Tuning a minibinder against a Janthinobacterium protein

The target was a DUF1488 domain-containing protein from Janthinobacterium.

Target sequence: MPYEILRDSIALEQAGDAIRFHLSVFGVEKTCRITVTALRSLDQGQGGDLLVIFDTHRLRIGQRAFSYLSRDLLVSGVVLRALDF

Starting binder sequence: MARFTLIIKVNKDDSYKKGAADFMINVLRNRGFKVKSRISKDPKDPNILRIRLELEREPSEGETLKEVRDLLYKIVDLFSTKSGLNIELLKEEN

The two are predicted to dock like this:
């Protein structure tokens, strides 16, 4: 796999509006975020725990973050929103 | 016009590092480098591939040659230290 979500990096942000995670791309670590709106959309509005929703869709989230980073690894950050899915 | 020649050495069976080298070429192109690549076997070890990269980049408006060089060195450092690529800068021309 050219990328990996670092499991120990997954955390709900203090404001409660996103989950922050680190993606390792060939060893280069990048900070990424996925919005609560995107997670709720992935969960189809079922109202589950955000961290459980993240884990359920972890592969899809990682793939989308990687697609952004494959276009420009040197970006300052990646934010995944509902429209990215 | 800034020109650089890099040599990346990677074991032919190391799919991770071969992938990292391909990704590095992608990163260079996305940052404005024209990249020509040629692959050959290392003359001393047939298990080692030599990936020769010929890079060209015009400085952007307001950008110095030093800033182009620093950008290349930053990318080389990332892939050397984080991805473990064996990268040698063979030649640099202004």
């Amino acid at each position: 796999m050219p990328y990996e979500i670092l499991r120990d990096s997954i955390a709900l942000e203090q404001a409660g509006d996103a989950i922050r995670f680190h993606l390792s791309v060939f060893g280069v670590e990048k900070t990424c975020r996925i919005t609560v709106t995107a997670l709720r959309s992935l969960d189809q509005g079922q109202g589950g725990d955000l961290l459980v929703i993240f884990d359920t869709h972890r592969l899809r989230i990682g793939q989308r973050a990687f697609s952004y980073l494959s276009r420009d690894l040197l970006v300052s950050g990646v934010v995944l929103r509902a429209l990215d899915f | 016009m800034a020109r650089f020649t890099l040599i990346i050495k990677v074991n032919k069976d190391d799919s991770y590092k071969k992938g990292a080298a391909d990704f590095m070429i992608n990163v260079l192109r996305n940052r404005g480098f024209k990249v020509k690549s040629r692959i050959s076997k290392d003359p001393k070890d047939p298990n080692i591939l030599r990936i020769r990269l010929e890079l060209e980049r015009e400085p952007s408006e307001g950008e110095t040659l030093k800033e182009v060089r620093d950008l290349l060195y930053k990318i080389v450092d990332l892939f050397s230290t984080k991805s473990g690529l064996n990268i040698e800068l063979l030649k640099e021309e202004n």

All structures and binding outcomes described here came from computation, and none was measured.

When it came to the first step, F23->L + R31->A, predicted binding to the target got far worse. Both positions lay in the binder's first helix. F23 had rested against the target's V25, F26, F66, S70 and L73, while R31 had formed a salt bridge with target D72 and touched L74. The variant could not be placed reliably on the target. Leucine offers less surface than phenylalanine and alanine cannot form a salt bridge, but the two effects could not be separated. The starting design was kept.

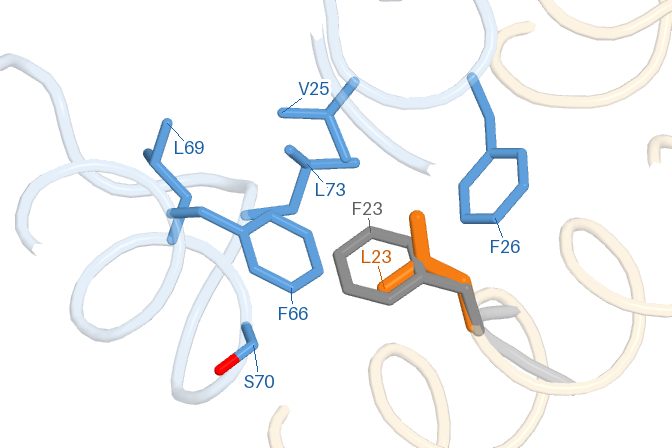
F23->L is shown near target V25, F26, F66, S70 and L73, with the variant overlaid on the earlier pose, the old side chain in gray, the new one in orange and target residues in blue. These views use one predicted model apiece and draw its polar contacts as dashes; some don't hold up in repeat predictions, and the text doesn't count them.

When G19->D went into the binder, predicted affinity rose. Glycine, in the first helix, had only grazed target F26, a loop residue, whereas aspartate lay against it. The added contact may have helped, as may replacing a flexible glycine within a helix. This variant became the best design so far.

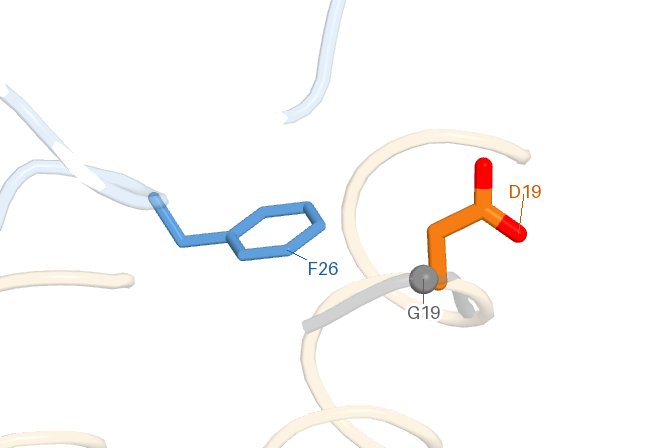
G19->D is shown beside target F26.

The D19->G + F23->V variant was predicted to bind about as well as the best design so far. Restoring glycine gave up most of the contact between position 19 and target F26. Valine at 23 kept the target's F26, S70 and L73 but no longer reached V25 or F66. Further along the helix, binder V27 gained contacts with target D72 and L74, and binder N30 met D72 while losing its hydrogen bond to the backbone of R71. Since giving up the helpful aspartate brought no net cost, valine seemed at least acceptable at 23. Neither substitution was carried forward.

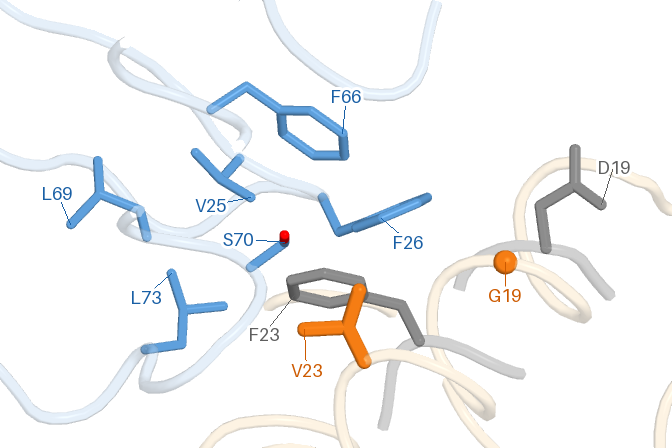
F23->V and D19->G are shown with target V25, F26, F66, S70 and L73.

As for T5->I, modelled binding stayed about where it was. Position 5 sat in the binder's first strand, and neither threonine nor the more hydrophobic isoleucine made lasting contact with the target. T5 was retained.

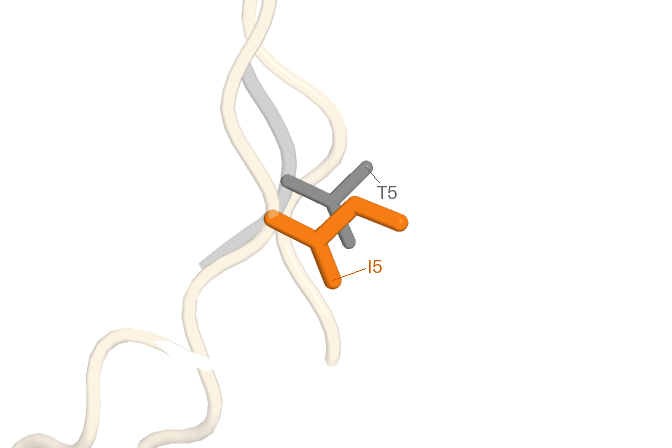
T5->I is shown, with no target residue near enough to draw.

With V27->T in the binder, predicted affinity fell. Valine, in the first helix, had nestled against target L73, but threonine hardly reached it. The two side chains are similar in shape, with a hydroxyl replacing one methyl group. In this setting, the substitution probably gave up hydrophobic contact without finding a partner for the new polar group. It was set aside.

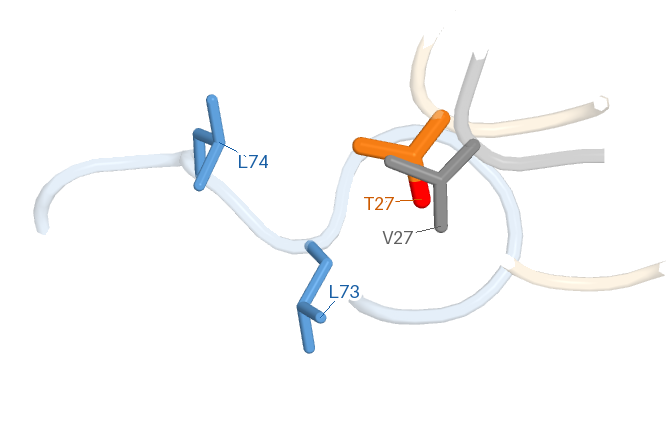
V27->T is shown with target L73 and L74.

The D19->L variant was expected to bind the target less well. Leucine leaned against target F26 just as aspartate had, so the contacts did not explain the drop. Offering this aromatic ring a more hydrophobic neighbor was evidently not enough, and D19 stayed.

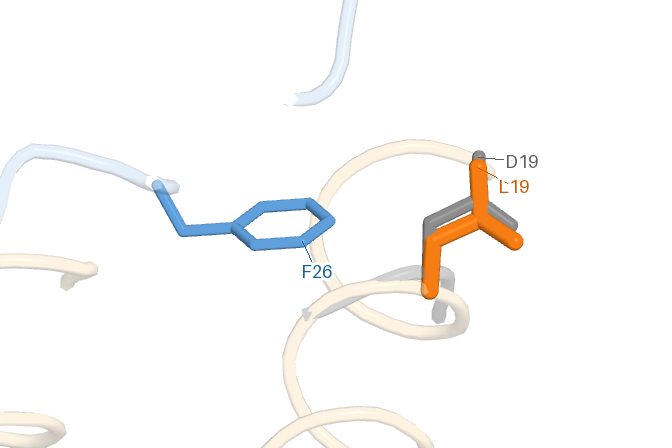
D19->L is shown beside target F26.

When it came to N11->H, predicted binding was essentially unchanged. This position in the binder's first strand had no persistent contact with the target as either asparagine or histidine. The substitution was not kept.

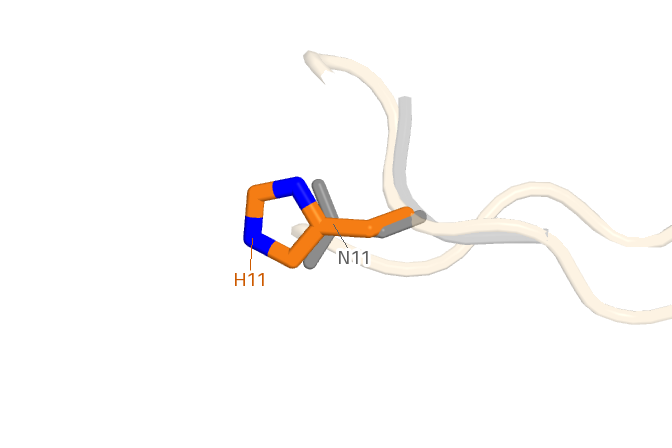
N11->H is shown, with no target residue within drawing range.

Putting A20->Q + V27->A into the binder made computed affinity fall sharply. In the first helix, A20 had sat against target F26 and V27 against target L73, and the variant had no dependable bound arrangement. Glutamine may have crowded a space suited to alanine, while alanine at 27 may have been too short to cover the leucine. Either or both could have been responsible, and both were discarded.

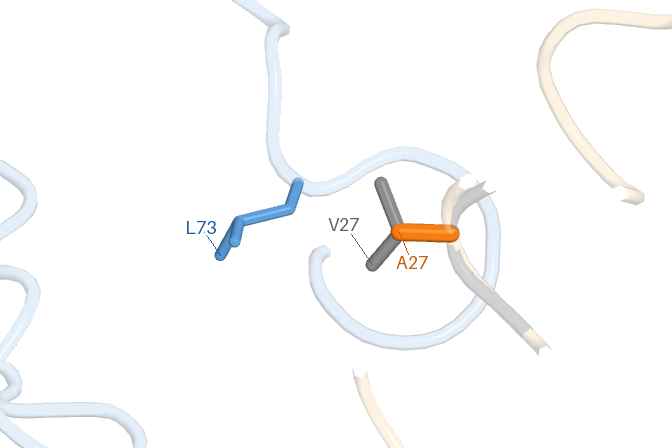
V27->A is shown near target L73, with the variant overlaid on the earlier pose.

The R31->W + K82->N variant was predicted to bind far worse. R31 had paired with target D72 and touched L74, while K82, in the binder's second helix, had lain against V28 on a target strand. No trustworthy complex emerged. Tryptophan removed the positive charge facing D72, and asparagine shortened the chain that had reached V28. This was the second large loss involving R31, though again it had not changed alone. The pair was dropped.

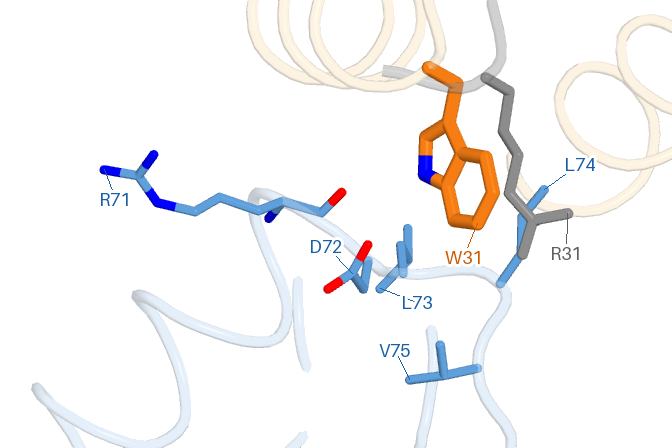
R31->W is shown with the target stretch from R71 to V75.

As for Y16->R, modelled binding got much worse. The tyrosine, in the binder's first helix, had been in contact with target F26, and with arginine there the binder's position on the target became uncertain. This single substitution suggested that an aromatic ring suited the phenylalanine much better than a flexible, charged chain did. Y16 remained.

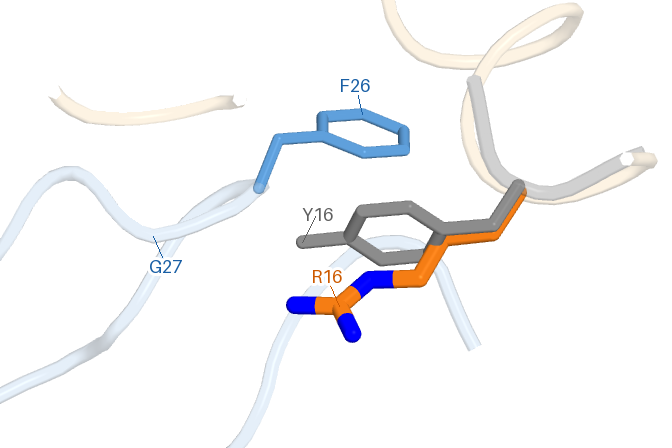
Y16->R is shown with target F26 and G27.

When T64->S was introduced, predicted affinity held. The residue lay in a binder loop and had no stable target contact before or after, so removing a methyl group there probably mattered little to the interface. T64 was left in place.

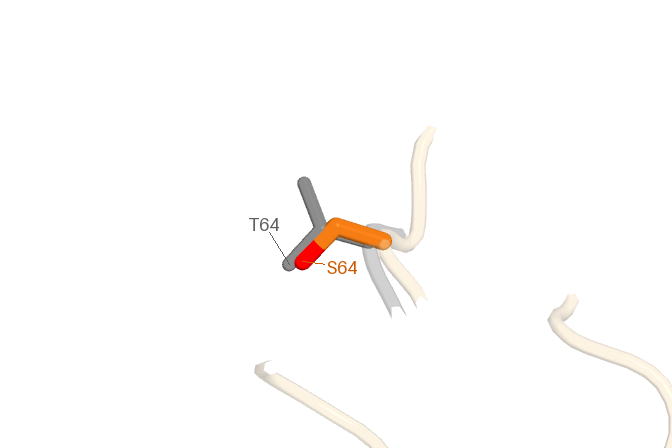
T64->S is shown, with no target residue close enough to include.

The F23->V + V27->T variant was predicted to bind far better. Valine at 23 again touched the target's F26, S70 and L73 while letting go of V25 and F66. This time, threonine at 27 formed a hydrogen bond to the backbone of target L73 and rested against L74. Elsewhere, binder Y16 gained contacts with target M1 and P2, and binder N26 with target R71, while binder N30 lost its hydrogen bond to the R71 backbone.

The earlier steps made this result instructive. Threonine had been unfavorable alongside binder F23, and valine at 23 had brought no net gain when paired with the return to G19. A plausible reading was that the smaller residue at 23 let the helix settle differently, so that the threonine, one turn away, could reach a backbone partner. Both substitutions joined D19 in the best design so far.

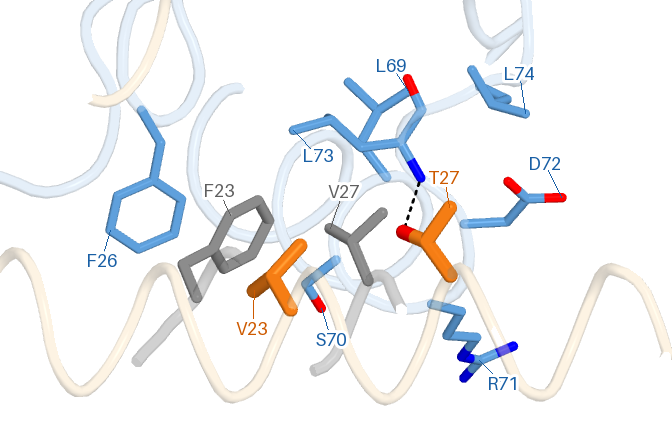
F23->V and V27->T are shown with target F26 and the stretch from L69 to L74.

When it came to N11->H on this new background, predicted binding again stayed about the same. Neither side chain at this strand position engaged the target in any lasting way, and N11 was kept.

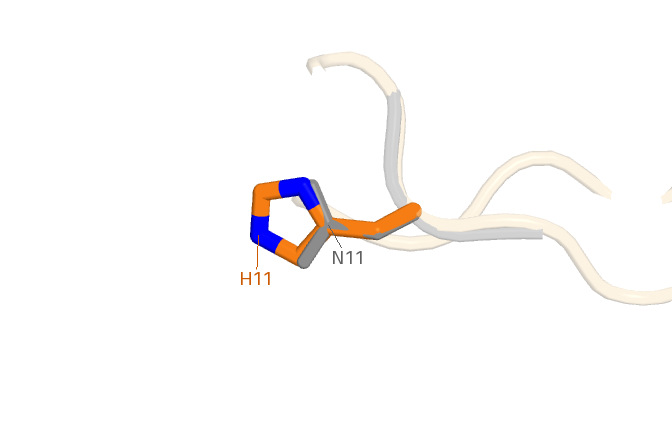
N11->H is shown in the updated binder, with no target residue near enough to draw.

With A20->G in the binder, computed affinity fell. Alanine's methyl group had pressed against target F26, and glycine left only a glancing contact. Losing that methyl probably loosened the fit and may also have made the first helix less stable. A20 was retained.

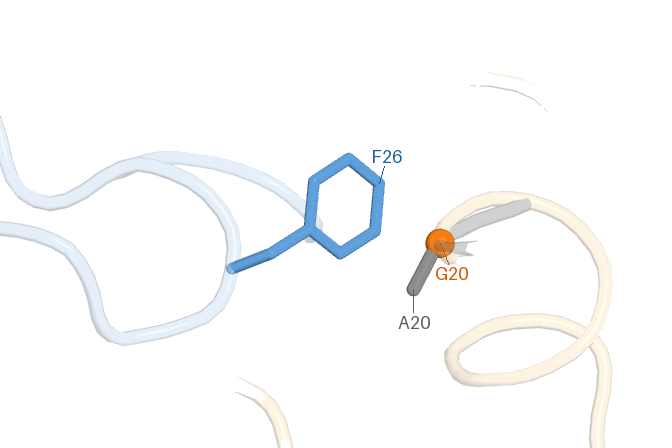
A20->G is shown beside target F26.

The S83->A variant was expected to bind about the same. Serine, in the binder's second helix, had touched target F26 and hydrogen bonded to its backbone. Alanine lost the bond and most of the contact, so these apparently contributed little overall. A hydrogen bond can do little more than repay the cost of taking its partners out of water. With no gain from the substitution, S83 stayed.

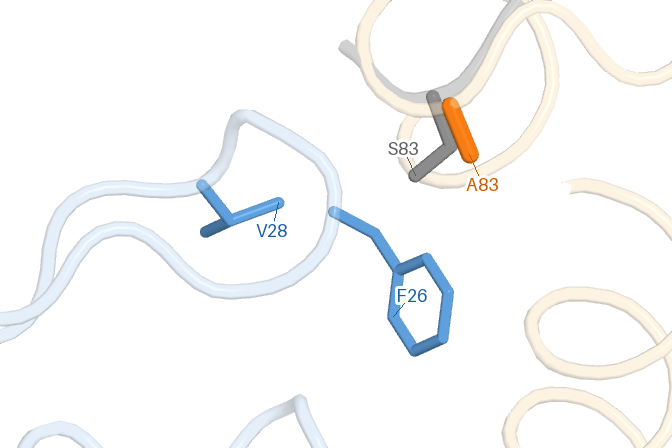
S83->A is shown with target F26 and V28.

As for T27->S + R31->M, predicted binding got far worse. T27 had hydrogen bonded to the backbone of target L73, R31 had paired with target D72, and both had touched target L74. The variant could not be positioned with confidence. Serine kept a hydroxyl but lacked threonine's methyl, while methionine kept a long chain but lacked the charge. The blame could not be divided between them, and neither was adopted.

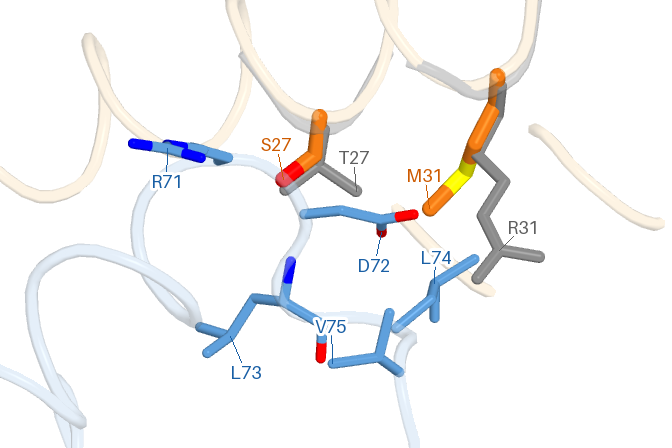
R31->M and T27->S are shown near target R71 to V75, with the variant overlaid on the earlier pose.

The best design overall carried G19->D + F23->V + V27->T. It was predicted to bind far better than the starting design, with a confidently modelled interface.

Final binder sequence: MARFTLIIKVNKDDSYKKDAADVMINTLRNRGFKVKSRISKDPKDPNILRIRLELEREPSEGETLKEVRDLLYKIVDLFSTKSGLNIELLKEEN

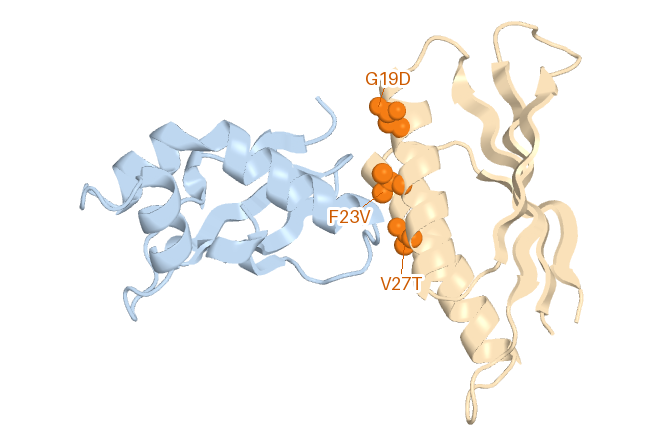
The whole final complex is shown with the target in pale blue, the binder in pale orange and the side chains that differ from the start as orange spheres.

For this target, the predictions favored a helix that spanned two loop patches, one around F26 and one from D72 to L74. Around target F26, they favored an aromatic tyrosine at binder position 16, aspartate at 19 and a small alanine at 20. Toward the other patch, they favored compact valine at 23 together with threonine at 27, which bonded to the target backbone. Arginine at 31, facing target D72, looked worth keeping, although it was only ever replaced alongside another residue. Binder N26 and N30 added contacts along target S70 to D72. In the second helix, binder K74, I75 and F79 met the target's L73 and L74, while binder L78 and K82 met target V28, though none of these was tested alone.

The predictions argued against arginine at binder position 16, leucine at 19, glycine at 20, and threonine at 27 while 23 was still phenylalanine. They also disfavored every pair that removed the charge at 31, and the pair that enlarged 20 while shrinking 27. The substitutions at 5, 11, 64 and 83 made little difference. The largest predicted gain came from changing two neighbors on the helix together, including one substitution that had looked harmful by itself.